A lone arginine, set in a loop among aromatic and acidic side chains, marked the binding site on the target, a DUF995 domain-containing protein from Robiginitomaculum sp. The binder was a helical minibinder of 65 residues. All structures and binding effects here are model predictions, not experimental findings.

Target sequence: MKTQATLFMFTVMALPYLAYAAPPPDTQPDHTQVKGDALRAVFDNTKVLSEYRNFKGIHENGYDFTEFHHRNGTTSYTEIGAKTERGLWKIIGEDKICYTYPNTDAFTQTYCFFVYQQDKCYYNYSLNAMTIHGPRNWSLWTSRFVREGDGGSCADPVG

Starting binder sequence: NDDDDGDLPHILAQLEAALAASGGGTPEARERNKHIRRLMRRARETDDHAIQMRSLHRASRLLKQ

The predicted pose of the binder on its target:
């Protein structure tokens, strides 16, 4: 009778790493993270032409807004059909670009992104989208953009 | 007493009320209102917090123009 060392040792060994169930590498094969001085150089004195994931606004070229990054740490944010709004930008920890857009109240927040580049297209991933090894799901970028004047596009790969 | 002021349904209800009060008698106003409704729809449909909040922020700014 009894004398049982209480052990549950074999319950969890069948847990899959669900990343293998979800991920086919076909979602984003060649994104390279932009860090350090290269990250600042993407944005400094640069207008980006940007779109949000899954949102198609009224823009003619597949972009929802532009944002010019001034060297003094301010931005000029312009959504199509609306007045330009001023924001703030800063590189934090060598690996994040962070934005703040002053408003009267509950909408004032800081938004930080890790940036990945494929060719001349750049992808912003929010903090919640990241693991220590990169984006949890490469298709879940918040926004993507090209730098004005680089001649790039963010067309999806033909798969 | 209803909920948090940051609750998405509450914010959307405030924007809907403001949108209804803003009128829409000109072509320009109708196009602006169409944009605001698309932004509100995006805020309702997205699972990305940054997209959600920036969409609501933008909708609010367009209403105040």
């Amino acid at each position: 009778m009894k004398t049982q060392a209480t052990l549950f040792m074999f319950t969890v060994m069948a847990l899959p790493y669900l990343a293998y169930a979800a991920p086919p590498p076909d979602t984003q094969p060649d994104h390279t993270q932009v860090k350090g001085d290269a990250l600042r150089a993407v944005f400094d004195n640069t207008k980006v032409l940007s779109e949000y994931r899954n949102f198609k606004g009224i823009h003619e070229n597949g972009y929802d807004f532009t944002e010019f990054h001034h060297r003094n740490g301010t931005t000029s944010y312009t959504e199509i059909g609306a007045k330009t709004e001023r924001g703030l930008w800063k590189i934090i920890g060598e690996d994040k670009i962070c934005y703040t857009y002053p408003n009267t109240d509950a909408f004032t927040q800081t938004y930080c992104f890790f940036v990945y580049q494929q060719d001349k297209c750049y992808y912003n991933y929010s903090l919640n989208a990241m693991t220590i090894h990169g984006p949890r799901n490469w298709s879940l970028w918040t926004s993507r953009f090209v730098r004005e004047g680089d001649g790039g596009s963010c067309a999806d790969p033909v798969g | 007493n209803d909920d948090d002021d940051g609750d998405l349904p509450h914010i959307l209800a405030q924007l809907e009320a403001a949108l209804a009060a803003s009128g829409g008698g000109t072509p320009e106003a109708r196009e602006r209102n169409k944009h605001i409704r698309r932004l509100m729809r995006r805020a309702r449909e997205t699972d990305d917090h940054a997209i959600q909040m920036r969409s609501l922020h933008r909708a609010s700014r367009l209403l105040k123009q």

## Trial 1: Leu39His

Leu39, in the binder's second helix, grazed the target's Glu79. The prediction for Leu39His was essentially no difference. Histidine packed against Glu79, but the closer contact apparently added little, and leucine stayed.

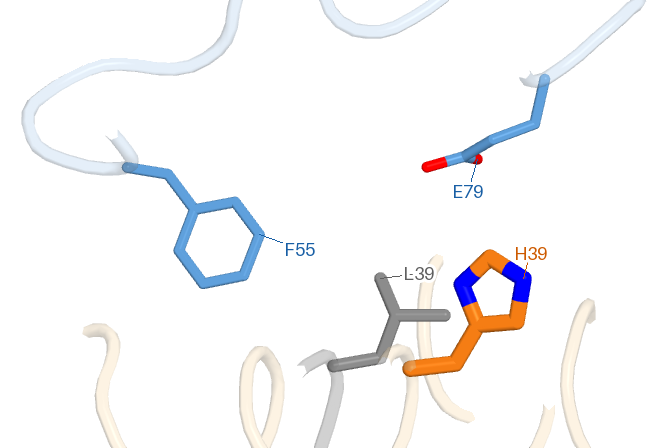
Leu39His near target Phe55 and Glu79, with the old side chain gray, the new one orange and target residues blue. Here and below, any dashes link polar atoms that lie close in one sampled model; the description keeps to bonds found in a majority of the models.

## Trial 2: Ile11Arg

Ile11, in the binder's first helix, rested against target Phe107. The Ile11Arg variant was predicted to bind about as strongly as the best design so far. Arginine only brushed the ring, while binder His35 picked up target Gly81. The isoleucine contact seemed dispensable, though the change was not kept.

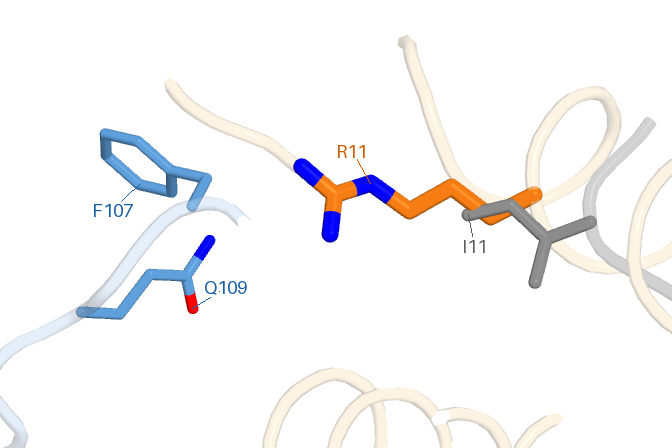
Ile11Arg near target Phe107 and Gln109.

## Trial 3: Met53Gln

Met53, in the binder's third helix, packed against target Phe107 and Tyr111. By prediction, Met53Gln was probably an equally good binder. Glutamine kept only Tyr111, again suggesting that Phe107 contributed little. Methionine stayed.

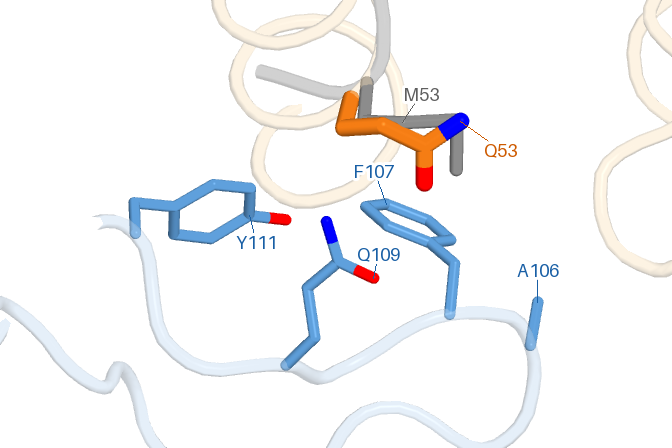
Met53Gln near target Phe107 and Tyr111.

## Trial 4: Arg54Met

Arg54, in the binder's third helix, lay against target Tyr52, Tyr101 and Tyr111, with a salt bridge to Glu67 and a hydrogen bond to Tyr101. The computed verdict on Arg54Met was strongly beneficial, making this the best design so far.

Methionine packed on target Tyr111 and Phe113. Binder His57 gained a hydrogen bond to target Tyr111, and binder Arg61 settled against target Tyr101. Burying a charge among rings costs hydration, so a flexible, nonpolar chain may have suited this pocket better despite the lost salt bridge.

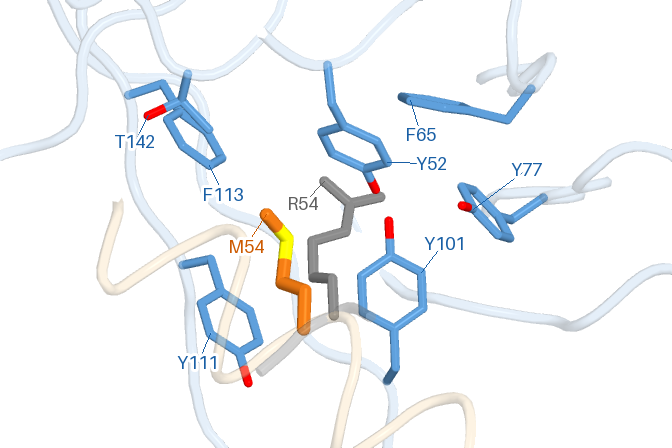
Arg54Met among target Tyr52, Tyr101, Tyr111 and Phe113.

## Trial 5: Arg61Glu and Lys64Asp

Late in the binder's third helix, Arg61 formed a salt bridge with target Glu85 and packed on Tyr101 and Thr104, while Lys64 skimmed Thr104 and Asp105. Together, Arg61Glu and Lys64Asp made predicted binding much weaker and were dropped. The model could not place the binder reliably. Repulsion from the target's acids was plausible, but neither change was isolated.

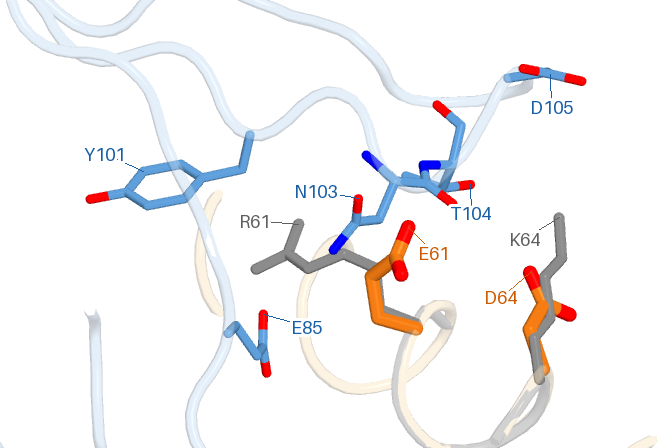
Arg61Glu and Lys64Asp, laid onto the earlier pose, near target Glu85 and Asp105.

## Trial 6: Arg61Ala

This change removed the binder arginine that reached target Glu85, Tyr101 and Thr104. Arg61Ala was predicted to weaken binding and was discarded. Alanine only grazed Thr104, and binder Met54 lost target Phe113. Both the charge and the reach of arginine probably mattered.

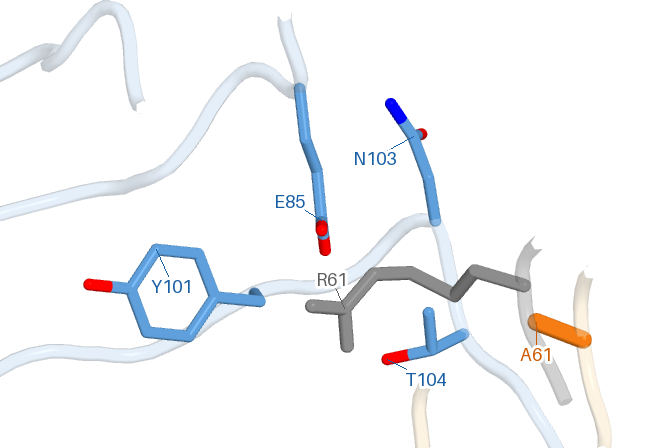
Arg61Ala near target Glu85, Tyr101 and Thr104.

## Trial 7: Leu62Ile

Leu62, in the binder's third helix, made no lasting contact with the target. The computed call on Leu62Ile was no real difference. Isoleucine just brushed target Glu85, as suited a peripheral position, and leucine stayed.

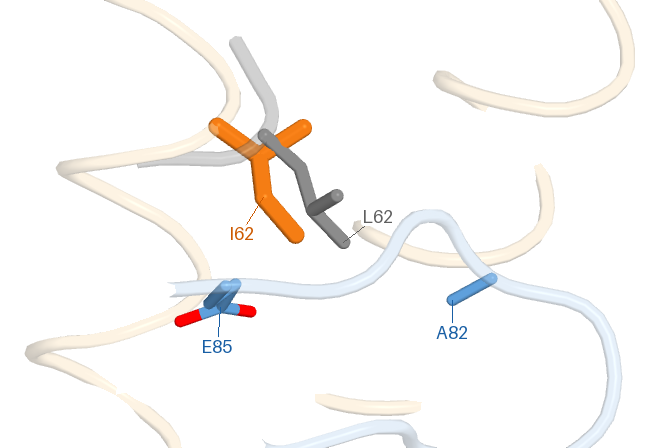
Leu62Ile near target Ala82 and Glu85.

## Trial 8: Met54Ile

Binder Met54 lay against target Tyr111 and Phe113. The Met54Ile variant was predicted to bind less strongly than the best design so far and was set aside.

Isoleucine touched Tyr52 and Tyr111 but missed Phe113. Binder Leu56, His57 and Arg58 found new partners, but the His57 bond to target Tyr111 and the Arg61 packing on target Tyr101 disappeared. Being nonpolar was apparently not enough, and the shorter, branched chain may have fitted poorly.

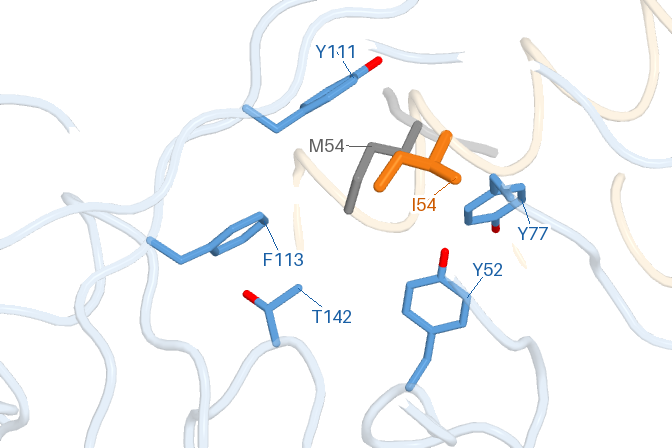
Met54Ile among target Tyr52, Tyr111 and Phe113.

## Trial 9: Met54Phe

An aromatic ring replaced the same binder methionine beside target Tyr111 and Phe113. In the model, Met54Phe was probably the weaker binder, so methionine stayed.

Phenylalanine packed on target Tyr52, Tyr77, Tyr101 and Tyr111, yet also missed Phe113. Binder His57 moved its hydrogen bond from target Tyr111 to the Tyr101 backbone. The arrangement that methionine allowed seemed to matter more than broad aromatic contact.

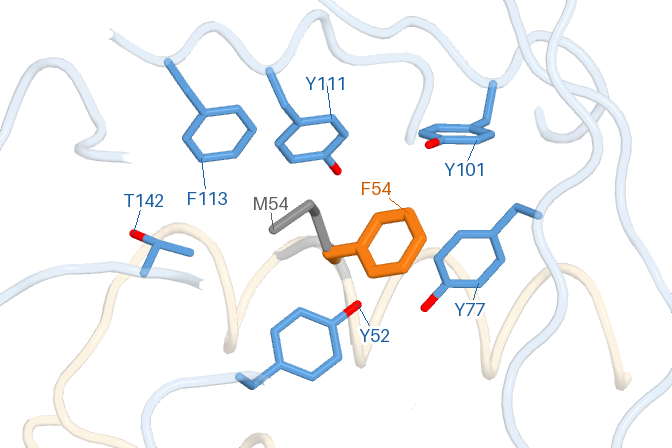
Met54Phe among target Tyr52, Tyr77, Tyr101 and Tyr111.

## Trial 10: Arg42Lys

Arg42, in the binder's second helix, packed on target Tyr52 and Phe55 and formed a salt bridge with Glu79. The predicted effect of Arg42Lys was severely detrimental, and it was dropped. No dependable binding pose emerged. Since the charge was preserved, arginine's flat guanidinium group, able to lie against rings and donate several hydrogen bonds, was probably what counted.

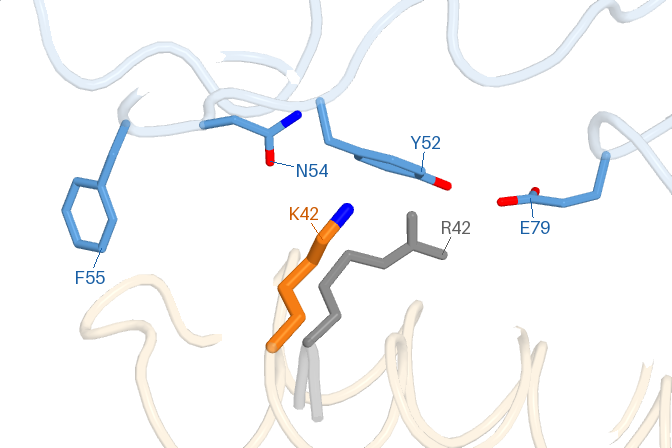
Arg42Lys near target Tyr52, Phe55 and Glu79.

## Trial 11: Asp48Lys

Asp48, in the loop before the binder's third helix, formed a salt bridge with target Arg53 and both packed against and hydrogen-bonded to Thr142. Asp48Lys made computed binding far weaker and was not kept. The binder's placement became uncertain, plausibly because lysine removed these interactions and set a positive charge beside Arg53.

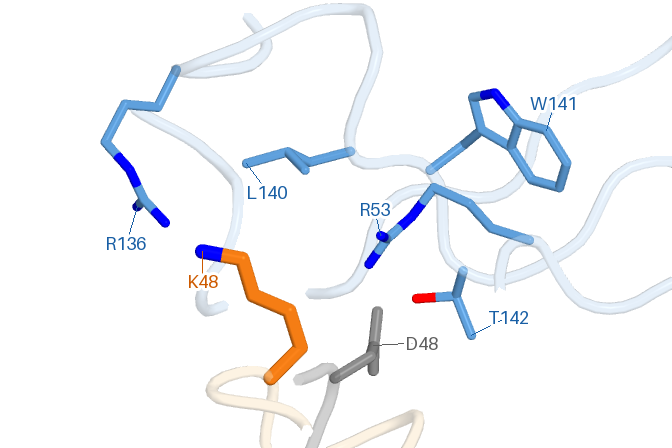
Asp48Lys near target Arg53 and Thr142.

## Trial 12: His35Tyr and Ser60Arg

His35, in the binder's second helix, packed on target Glu79 and Ala82. Ser60, in the third, touched target Phe107. His35Tyr with Ser60Arg was predicted to strengthen binding, and the variant became the best design so far.

Tyrosine kept the packing and added a hydrogen bond to Glu79, while binder Arg38 bonded to the backbone of target Ile80. Arg60 had no stable partner, and binder His57 lost target Phe107. The contacts pointed toward tyrosine, but neither change was tested alone.

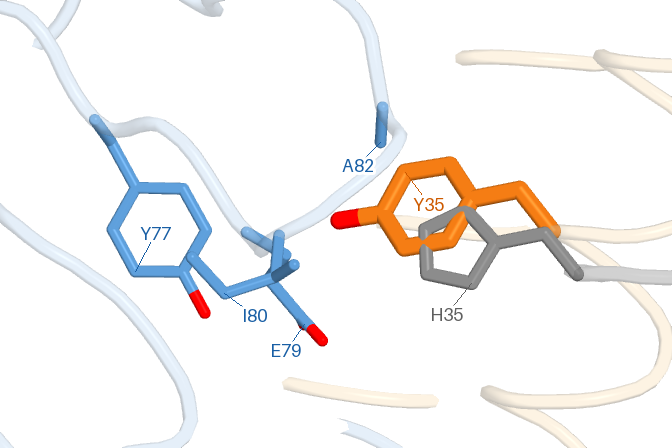
His35Tyr near target Glu79, Ile80 and Ala82.

## Trial 13: Met54Arg and Arg61Glu

Binder Met54 touched target Tyr111 and Phe113, while binder Arg61 paired with target Glu85 and packed on Tyr101 and Asn103. The computed call on Met54Arg with Arg61Glu was much worse, and both were discarded.

The pose shifted. Arg54 regained its salt bridge to target Glu67, Glu61 sat against the like-charged Glu85, and binder His57 lost its bond to target Tyr111. Earlier single changes suggested that both substitutions could have contributed.

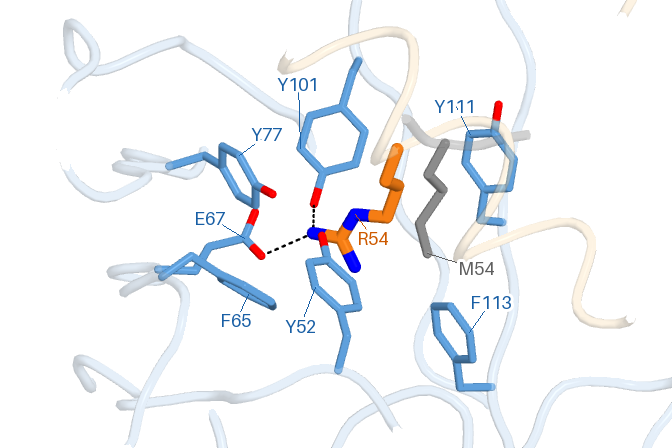
Met54Arg near target Glu67, Tyr77 and Tyr101.

## Trial 14: Arg42Tyr and Ala50Gln

Binder Arg42 engaged target Tyr52 and Glu79. Ala50, early in the binder's third helix, lightly touched target Phe113, Ser126 and Thr142. With Arg42Tyr and Ala50Gln, the variant was expected to bind far less strongly, and it was dropped.

In a shifted pose, Tyr42 met target Asn54 and Phe55, and Gln50 reached target Tyr52, Phe107 and Tyr111. Binder Asp48 lost target Arg53, and binder Met54 lost target Phe113. Either the missing arginine or the extra bulk could have displaced these anchors.

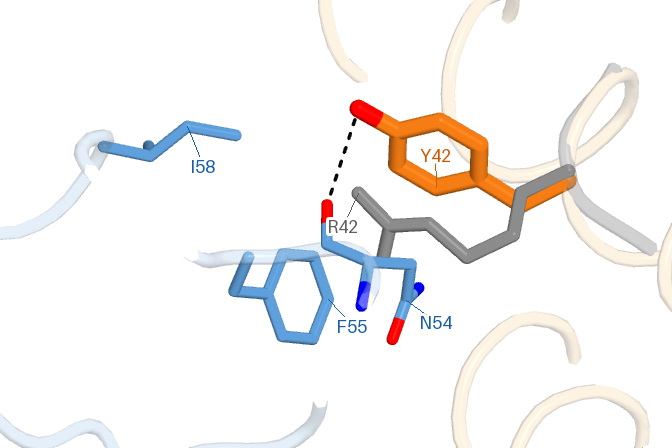
Arg42Tyr near target Asn54 and Phe55, with the old binder laid onto the new pose.

## Trial 15: Ala50Ser and Lys64Pro

Binder Ala50 skimmed target Phe113, Ser126 and Thr142, and binder Lys64 now formed a salt bridge with target Asp105. Ala50Ser with Lys64Pro was modelled as a roughly equal binder and was not carried forward. Serine packed on Phe113, while proline made no sustained contact. A small side chain seemed tolerated at 50 and the terminal salt bridge expendable, unless the effects cancelled.

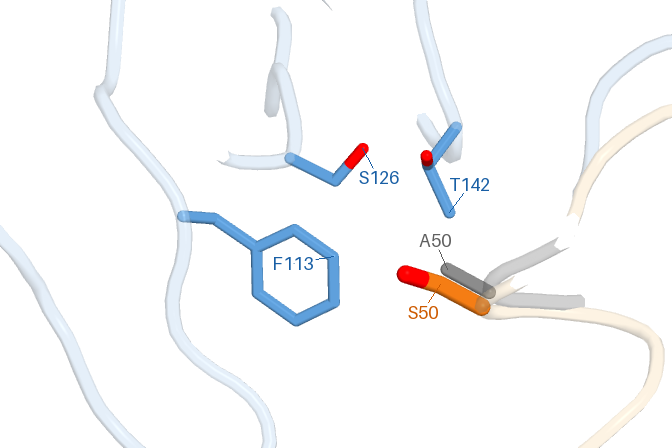
Ala50Ser near target Phe113, Ser126 and Thr142.

## Trial 16: Asp48Pro

Binder Asp48 still held target Arg53 and Thr142. The computed verdict on Asp48Pro was strongly detrimental, so aspartate stayed. No trustworthy pose was found. Proline, like lysine, lacked the carboxylate, suggesting that this group anchored the loop, though backbone strain may also have contributed.

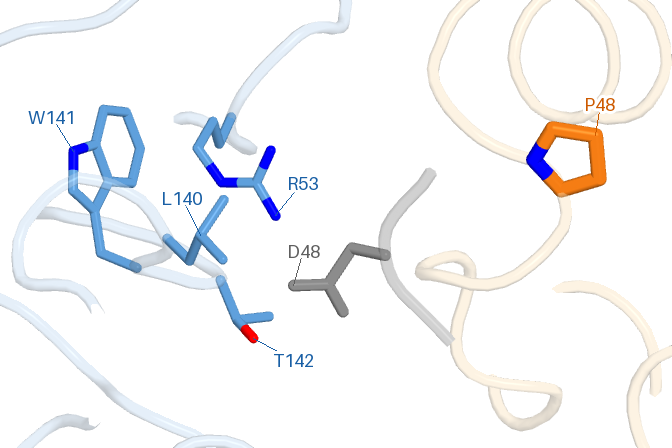
Asp48Pro, laid onto the earlier pose, near target Arg53 and Thr142.

## Trial 17: Leu39Phe and Ala50Asp

Binder Leu39 grazed target Glu79, and binder Ala50 lightly touched target Phe113, Ser126 and Thr142. Leu39Phe with Ala50Asp made predicted binding much weaker and was discarded.

Phe39 packed on Glu79 and Asp50 on target Tyr111. Binder Tyr35, Met54 and Arg61 lost their packing on target Glu79, Phe113 and Tyr101, respectively. A charge beside the aromatic pocket may have been costly, but crowding by phenylalanine could not be excluded.

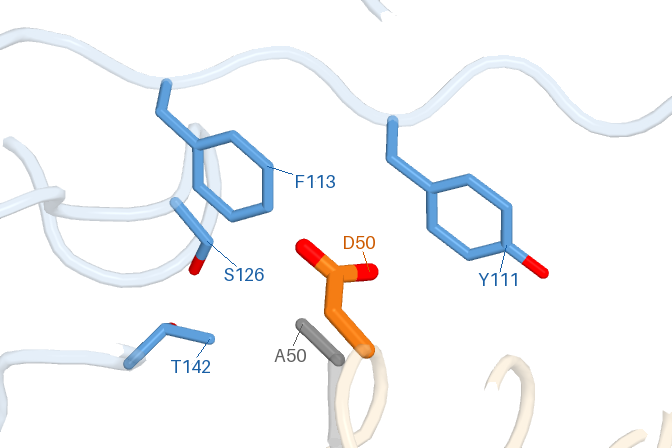
Ala50Asp near target Tyr111, Phe113, Ser126 and Thr142.

## What the predictions favored

The best design overall came from trial 12. It carried His35Tyr, Arg54Met and Ser60Arg and was predicted to bind far better than the start, with a confidently modelled interface.

Final binder sequence: NDDDDGDLPHILAQLEAALAASGGGTPEARERNKYIRRLMRRARETDDHAIQMMSLHRARRLLKQ

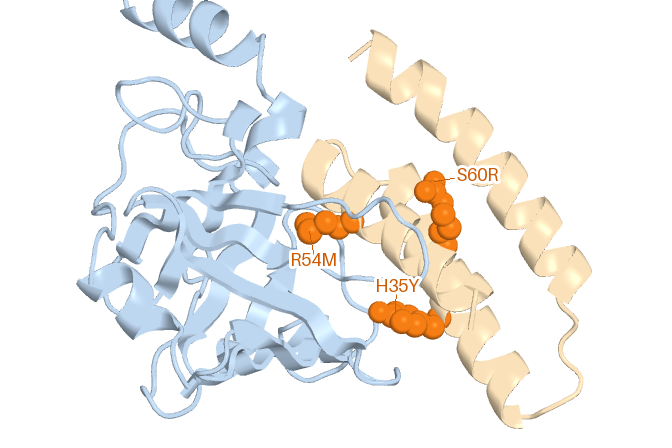
The final complex, with the target pale blue, the binder pale orange and side chains that differ from the start as orange spheres.

The predictions favored a flexible, nonpolar methionine at binder position 54, against target Tyr111 and Phe113, with binder His57 bonded to Tyr111. Around it they favored three charged anchors on the binder: Asp48 for target Arg53 and Thr142, Arg42 for target Tyr52 and Glu79, and Arg61 for target Glu85 and Tyr101. Tyrosine at binder position 35 and a small, neutral residue at 50 were also preferred, though only on evidence from paired changes.

They argued against arginine, isoleucine or phenylalanine at 54, against giving up the carboxylate at 48, and against replacing the arginine at 61 or at 42, where even lysine fared badly. Binder positions 11, 39, 53 and 62 tolerated the single changes tried, with no predicted gain.